# Substitutions in a nanobody against YukD

The target is YukD from Eubacteriales: MEKILAEISVPAIGKSYDVFLPKSITVAQAIRMLNQVFEGLNTEYFKDASEMFLCDKDNGVIYNPEEQIWETRITNGSKLLLI

The starting nanobody, numbered sequentially rather than by an antibody scheme: QVQLVESGGGLVQAGGSLRLSCAASGYTDSIDFLGWYRQAPGKERELVAGIRVDSGYTYYADSVKGRFTISRDNAKNTVYLQMNSLKPEDTAVYYCAAITTLPPFQEYWGQGTQVTVSS

Folding the sequences together gives this model.
């Protein structure tokens, strides 16, 4: 399965991570995967994946949860926010 | 849909303050995210501040943390951006945006309001 390497900033925990995202999953599925990776954060503002957004860190574009990663402009070296 | 109307922009001296307002109307119960974006001439639009509706979680770009505050009046379906300690680099057109994620995914944008900060 082809993957891309992206930098994910998570402002709620104040950290950034390099993460491989499969190109053939949806943005919604990627958010759920990212939430599982960040499991163990005990904060009240973490909610289920359906309430979080993946967006471009530079221009703030919020990615459509129904699109697959390959359908978006997300590519190797993308800088993303999970908010 | 959803209709967004911004107000409160204008000309202000550096160090001053402005309060932007965004009134939402229409199917506002489906809104999941409200945000303020800005676009300076020759630059890409950037997310300045946002609020997730259900949780109340707020996001701020690093360039505005400590100076800008986003808030929401649930009763009036209005979101505000309080901008303090304004700098010339804050000069931009400011846009209000609303996101709905119930199918279908939709983005709604206001017309924008100009903020100009003179030195």
């Amino acid at each position: 399965m082809e993957k891309i390497l992206a930098e994910i900033s998570v402002p709620a925990i104040g950290k950034s991570y390099d993460v491989f995202l499969p190109k053939s999953i949806t943005v919604a599925q990627a958010i759920r995967m990212l939430n599982q990776v960040f499991e163990g954060l005990n904060t009240e503002y973490f909610k289920d994946a359906s309430e979080m957004f993946l967006c471009d860190k530079d221009n703030g574009v919020i990615y459509n949860p129904e699109e697959q990663i390959w359908e978006t402009r997300i590519t190797n070296g993308s800088k993303l926010l999970l908010i | 849909q959803v209709q967004l109307v911004e107000s409160g922009g204008g000309l202000v001296q550096a160090g001053g303050s402005l309060r932007l307002s965004c009134a939402a109307s229409g199917y506002t119960d489906s809104i999941d995210f409200l945000g303020w974006y800005r676009q300076a001439p020759g630059k890409e639009r950037e997310l300045v501040a946002g609020i997730r509706v259900d949780s109340g979680y707020t996001y701020y770009a690093d360039s505005v943390k400590g100076r800008f505050t986003i808030s929401r009046d649930n009763a009036k379906n209005t979101v505000y951006l309080q901008m303090n300690s304004l700098k010339p680099e804050d000069t931009a057109v400011y846009y209000c945006a609303a996101i709905t994620t119930l199918p279908p995914f939709q983005e709604y944008w206001g017309q924008g309001t100009q903020v100009t900060v003179s030195s």

All structures and binding changes described here are computed predictions, not laboratory measurements.

## Step 1: F to R at position 105

The binder's F105, in CDR3, rests against target I62, N64 and P65. Swap in R and the predicted binding becomes far weaker, so the starting design remains the reference, the best design so far. The variant has no reliable modelled pose. A charged side chain probably suits the nonpolar surface of I62 and P65 poorly.

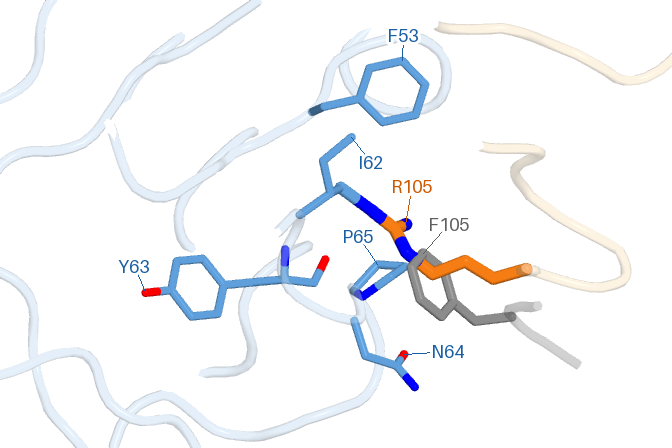
F to R at position 105 near target F53, I62, Y63, N64 and P65, with the old side chain gray, the new one orange and target residues blue. Throughout, dashed lines are the polar contacts of just the one model drawn; the discussion ignores those that don't recur across predictions.

## Step 2: I to K at position 31, D to T at position 32

In CDR1, I31 has no lasting contact and D32 only grazes target F53. With K and T in their places, affinity is expected to increase, and this variant becomes the reference.

K31 lies against target S50, while T32 still grazes F53. Binder T101 gains contact with target P65, and binder F105 with target Y63. A more positive loop may suit the nearby acidic target E51, though neither substitution is tested alone.

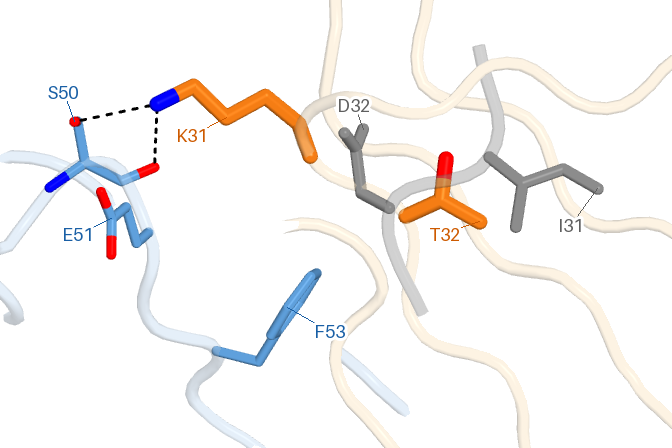
I to K at position 31 and D to T at position 32 near target S50, E51 and F53, with the old binder laid onto the new pose.

## Step 3: K to I at position 31, F to P at position 105

K31 touches target S50, and F105 covers the target stretch from I62 to P65. Following both substitutions, the complex shows severely impaired predicted binding, and the reference stands.

No dependable pose emerges. Proline offers less surface than phenylalanine and constrains the backbone, but losing the lysine may also contribute.

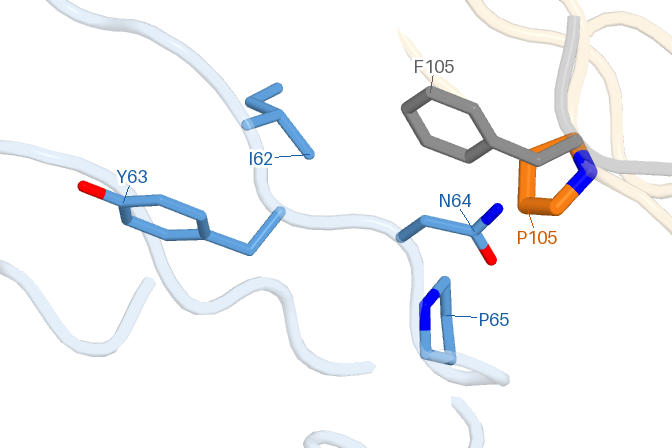
F to P at position 105 near target I62, Y63, N64 and P65, with the variant laid onto the earlier pose.

## Step 4: S to R at position 55, I to L at position 99

S55, in CDR2, makes no steady contact, and I99, in CDR3, sits on target I62. Given R and L, the binder is predicted to bind far worse, so both are dropped.

R55 hydrogen-bonds to the backbone of target Y45, both R55 and binder K31 form salt bridges with target E51, and L99 touches target F53 and I62. Meanwhile binder K31, F33 and D54 lose their packing on target S50, I62 and E51, respectively. Those losses may matter, but the contacts do not explain so large a drop.

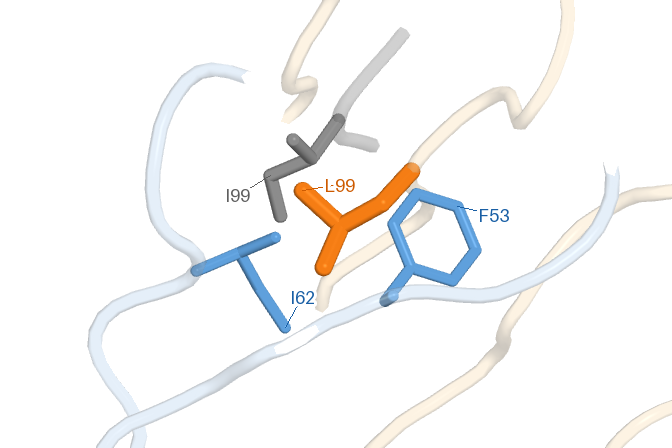
I to L at position 99 beside target F53 and I62.

## Step 5: F to V at position 33, Y to D at position 57

F33, in CDR1, lies against target F53, I62 and I83, while Y57, in CDR2, only brushes target P11 and A12. For this variant, computed affinity falls far below the reference, which is kept.

The binder cannot be placed with confidence. Valine may be too short to span the hydrophobic patch, and aspartate puts a charge near nonpolar residues; either could be responsible.

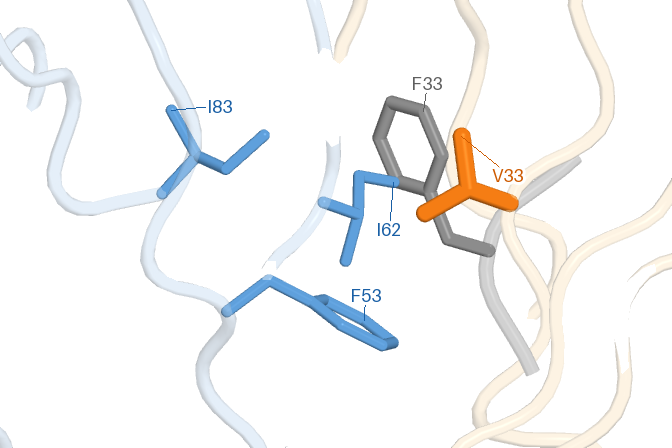
F to V at position 33 beside target F53, I62 and I83.

## Step 6: Y to F at position 57

This substitution removes only the hydroxyl from Y57, which skims target P11 and A12. With F in place, the binder is predicted to bind better, and it becomes the reference.

F57 now rests on target E44 and Y45, and binder R52 gains a hydrogen bond to the Y45 backbone. The gain may reflect a local resettling of CDR2 that is specific to this design.

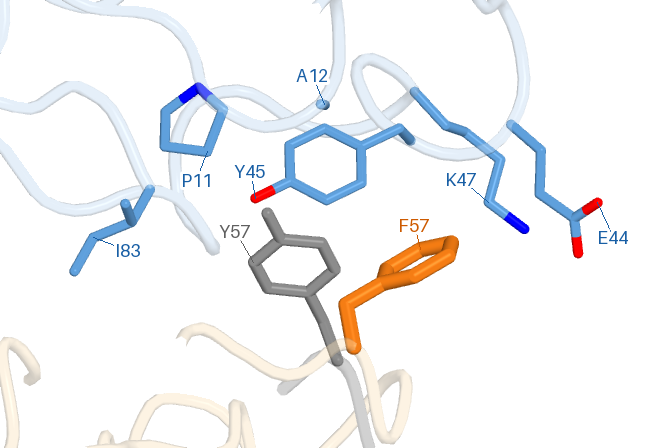
Y to F at position 57 among target P11, A12, E44, Y45, K47 and I83.

## Step 7: D to T at position 29, R to N at position 52

D29 has no regular contact. R52, in CDR2, touches target E51 and F53, with a salt bridge to E51 and a hydrogen bond to the Y45 backbone. Swap in T and N and the model predicts a stronger binder, the new reference.

T29 stays out of contact. N52 hydrogen-bonds to the backbones of target E51 and I83 and lies against F53 and I83. Binder L47, in the framework, gains a backbone hydrogen bond with target D58 and contact with G60. Binder F57 trades target Y45 for A12, and binder Y59 leaves target P11 and I83. The compact amide may allow closer seating, although a contribution from T29 cannot be excluded.

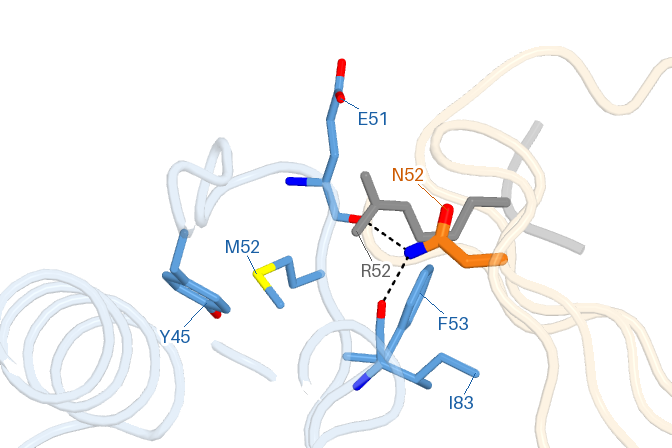
R to N at position 52 among target Y45, E51, M52, F53 and I83.

## Step 8: G to S at position 50, T to V at position 101

Binder G50 barely reaches target I83, and binder T101 contacts target F53 and P65. With S and V, affinity is expected to decrease sharply, and neither is carried forward.

There is no trustworthy pose to inspect. Serine may crowd a space that glycine leaves free, or valine may lack a useful polar group.

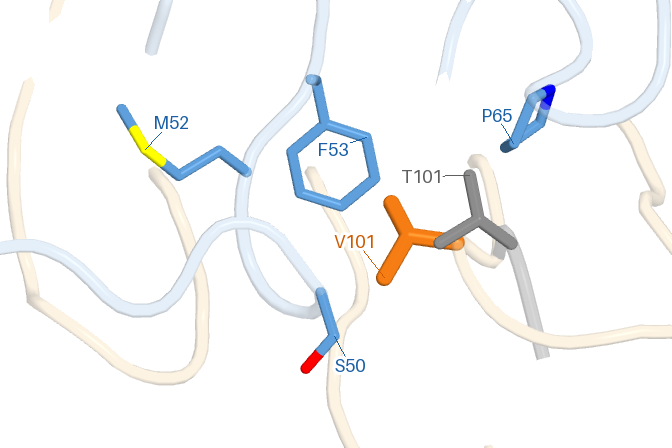
T to V at position 101 near target S50, M52, F53 and P65, with the variant laid onto the earlier pose.

## Step 9: D to L at position 54, P to L at position 103

Binder D54 sits against target E51, close to its like charge, while binder P103 makes no steady contact. Following both substitutions, predicted binding is essentially unchanged, and the reference stays.

L54 still touches E51, and L103 grazes target E66. Removing the like charge brings no evident benefit, perhaps because water already screens it.

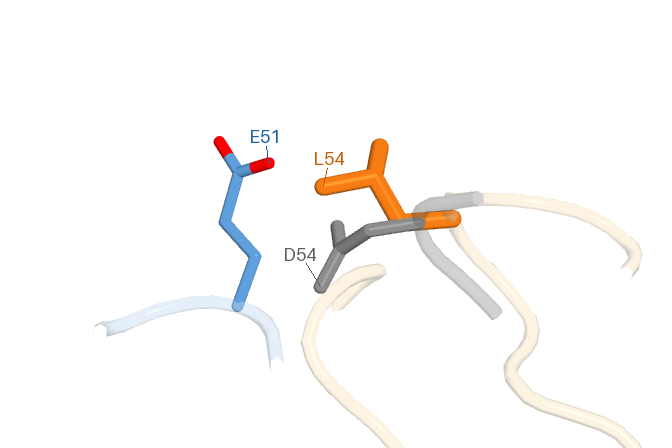
D to L at position 54 beside target E51.

## Step 10: K to P at position 31

In the reference, K31 lies along target S50 and E51. Given P, the binder is predicted to bind worse, so lysine is retained.

P31 makes no lasting contact. Binder L47 loses target D58 and G60, and binder F57 loses target K47, although binder Y59 regains target P11 and I83. This single substitution suggests that the lysine's reach, or a backbone free of proline's constraint, helps seat the binder.

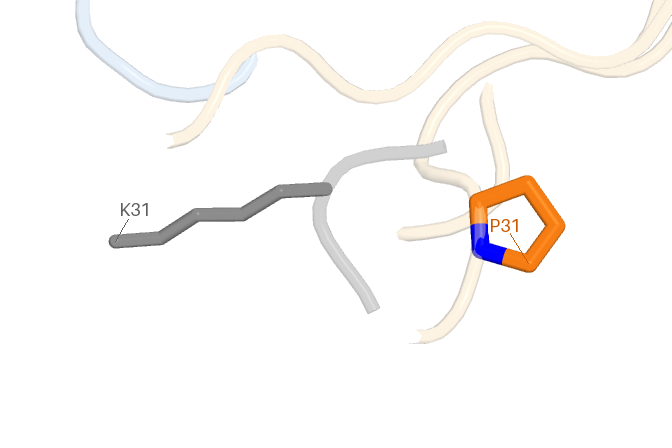
K to P at position 31, with the old binder laid onto the new pose and no target residue close enough to be drawn.

## Step 11: F to A at position 57

F57 rests on target A12 and K47. The alanine variant roughly matches the reference in computed affinity and does not replace it.

A57 only brushes target I83. Despite the gain in step 6, the ring appears dispensable in this later design.

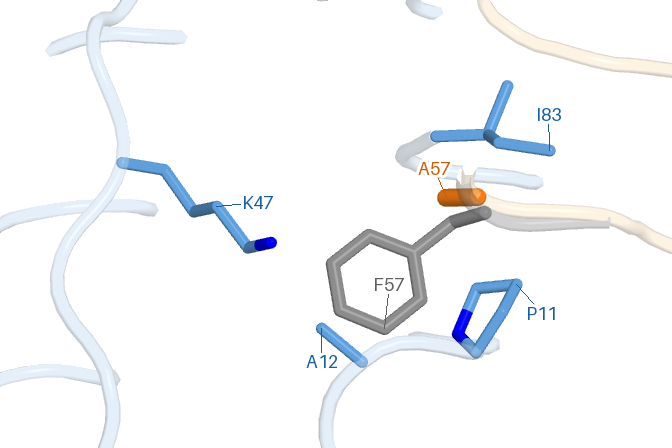
F to A at position 57 near target P11, A12, K47 and I83.

## Step 12: F to Y at position 57, F to L at position 105

F57 touches target A12 and K47, and F105 spans target I62 to P65. With Y and L in place, modelled binding is about the same, so the reference holds.

Y57 keeps those contacts and adds target P11. L105 keeps I62 and N64 but gives up Y63 and P65. A sizeable hydrophobic side chain at 105 seems sufficient, even without a ring.

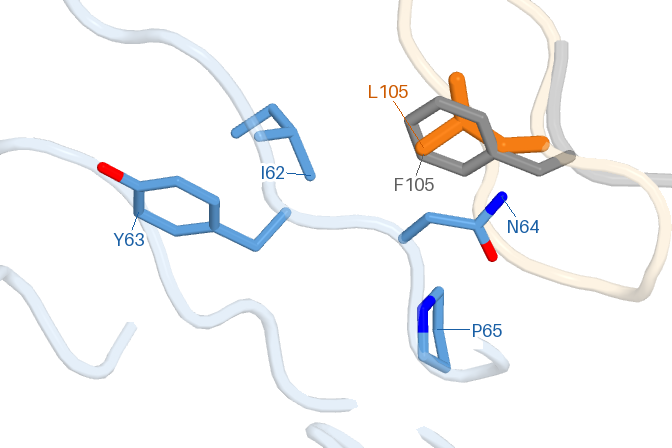
F to L at position 105 beside target I62, Y63, N64 and P65.

## Step 13: F to M at position 33, D to Y at position 54

F33 contacts target F53, I62 and I83, and D54 adjoins target E51. Swap in M and Y and the binder is predicted to be weaker; both are discarded.

The new residues keep the same partners, and binder S30 gains a hydrogen bond to E51, so the contacts do not explain the decline. Flexible methionine may fit the patch less snugly, or tyrosine may be too bulky.

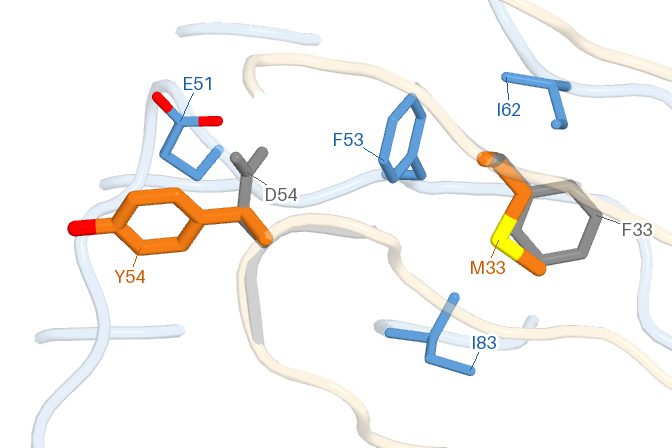
F to M at position 33 and D to Y at position 54 near target E51, F53, I62 and I83.

## Step 14: D to N at position 54, F to G at position 105

D54 faces target E51, and F105 covers target I62 to P65. With N and G, affinity is expected to decrease, leaving the reference in place.

N54 hydrogen-bonds to E51, while G105 scarcely touches P65. Binder P104 gains target P65 and E66, but binder K31, N52 and T101 lose their packing on target S50, F53 and P65, respectively. Loss of the large side chain at 105 is the likelier cause, though it is not isolated.

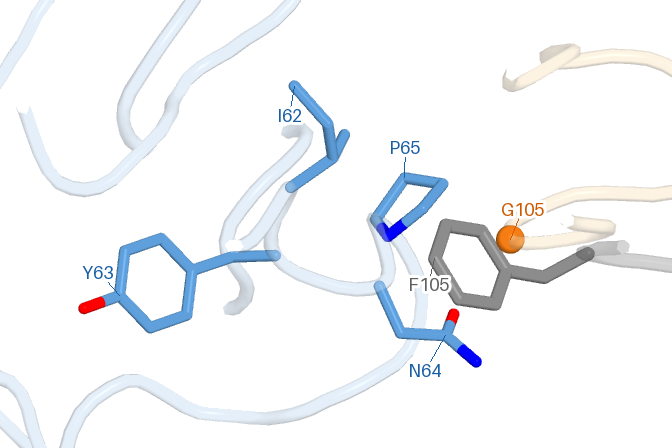
F to G at position 105 beside target I62, Y63, N64 and P65.

## Step 15: D to A at position 54, P to G at position 103

D54 lies against target E51, and P103 has no regular partner. Following these substitutions, the modelled complex binds much as before, and the reference is kept.

A54 still touches E51, and G103 stays out of contact. As in step 9, neither the aspartate nor the proline appears essential.

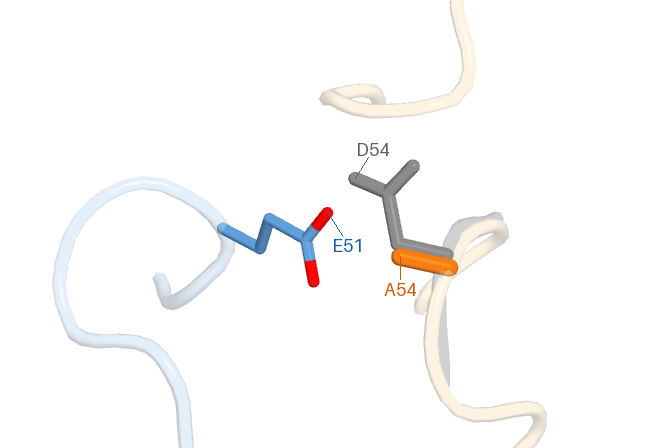
D to A at position 54 beside target E51.

## Step 16: S to L at position 55, T to R at position 101

S55 has no steady contact, and T101 touches target F53 and P65. Given L and R, the binder is expected to bind about as well as before, so neither is adopted.

L55 meets target E51 and M52. R101 hydrogen-bonds to the backbones of target A49, S50 and M52 and lies against S50, F53 and P65, while binder N52 loses F53. The cost of immobilizing and desolvating arginine may offset the added contacts.

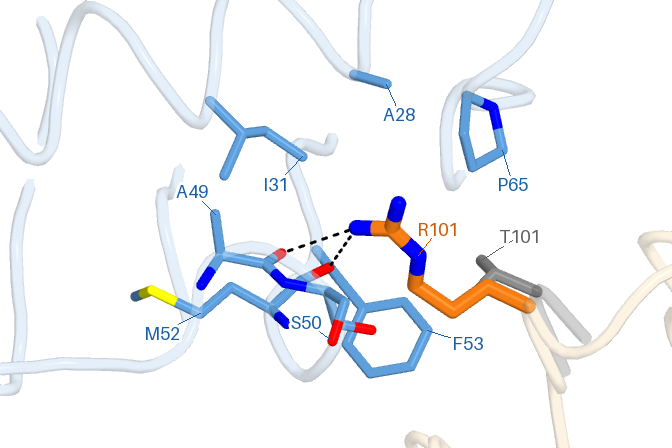
T to R at position 101 among target A28, I31, A49, S50, M52, F53 and P65.

## Step 17: F to L at position 33, F to H at position 57

F33 sits on target F53, I62 and I83, and F57 on target A12 and K47. This variant's computed affinity falls below the reference, which stands.

L33 keeps the same partners, while H57 only grazes A12. Binder Y59 gains target I83, but binder K31 loses target S50 and binder L47 loses target D58 and G60. Since 57 tolerates alanine, a poorer fit at 33 is the more likely cause, though histidine may contribute.

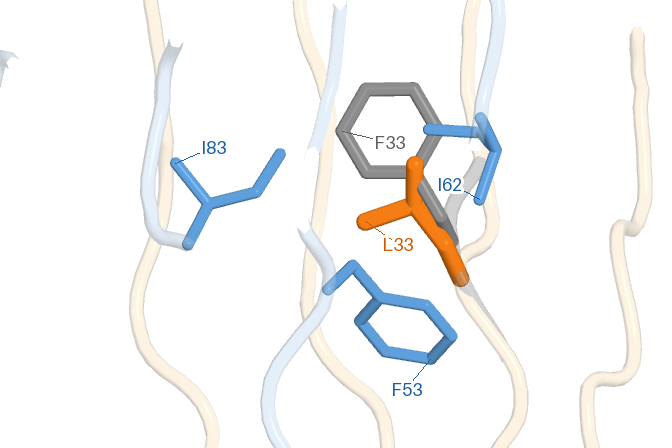
F to L at position 33 beside target F53, I62 and I83.

## Step 18: N to R at position 52, F to A at position 105

N52 hydrogen-bonds to the backbones of target E51 and I83 and touches F53 and I83; F105 covers target I62 to P65. With R and A in place, the binder is predicted to bind far worse, and the reference is unchanged.

R52 loses those interactions and approaches the like charge of target K47, while A105 has no stable contact. Binder Y59 gains target P11, but binder K31 loses target S50 and binder L47 its bond to target D58. Both substitutions probably remove useful anchoring.

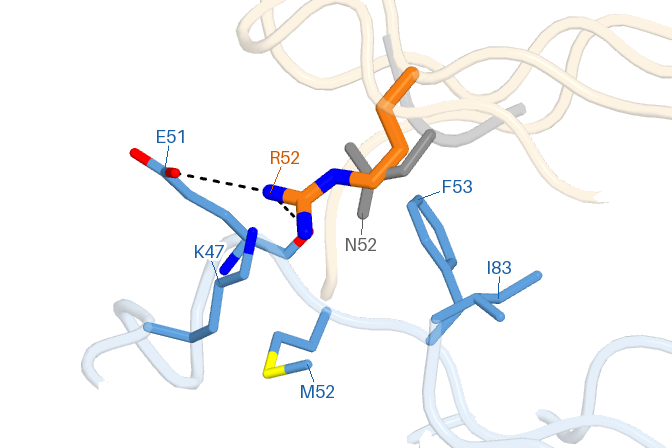
N to R at position 52 near target K47, E51, M52, F53 and I83.

## The final design

The best design is the one from step 7: QVQLVESGGGLVQAGGSLRLSCAASGYTTSKTFLGWYRQAPGKERELVAGINVDSGFTYYADSVKGRFTISRDNAKNTVYLQMNSLKPEDTAVYYCAAITTLPPFQEYWGQGTQVTVSS

It carries D to T at position 29, I to K at position 31, D to T at position 32, R to N at position 52 and Y to F at position 57. Its modelled interface is confident, and it is predicted to bind far better than the starting nanobody.

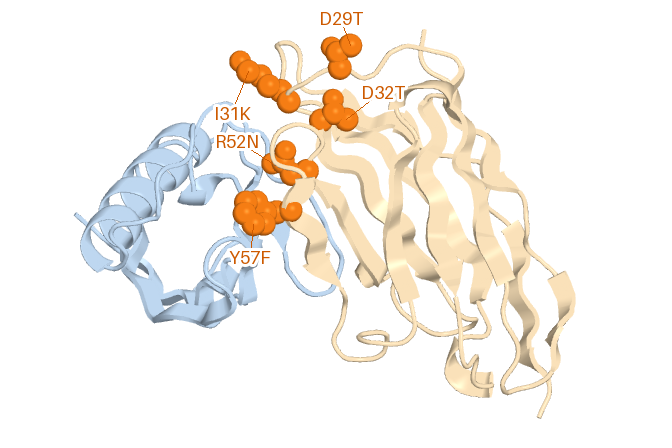
The whole final complex, with the target pale blue, the binder pale orange and the side chains that differ from the start as orange spheres.

## What this target wants from a binder

The predictions favor hydrophobic coverage of target F53, I62, I83 and P65. Binder position 105 calls for a large nonpolar side chain, F or L. Arginine there is strongly disfavored, and variants containing P, G or A also fare poorly. At binder position 33, F is favored: every replacement accompanies weaker predicted binding, though always alongside a second substitution. Binder I99 and T101 complete this coverage.

Around that core, the predictions favor K over P at binder position 31, beside target S50 and E51, and the compact N at 52, which bonds to the target backbone. Binder Y37 and L47 hold target G60 and D58 from the framework, and binder Y59 rests on target K57 and L81.

Binder positions 54, 57 and 103 are more permissive, accepting A or L, A or Y, and G or L, respectively. The pairs R55 with L99 and S50 with V101 in the binder are best avoided, as is D57 with V33. Added salt bridges or hydrogen bonds do not by themselves ensure better predicted binding; the favored designs keep the hydrophobic core covered and the polar contacts around it intact.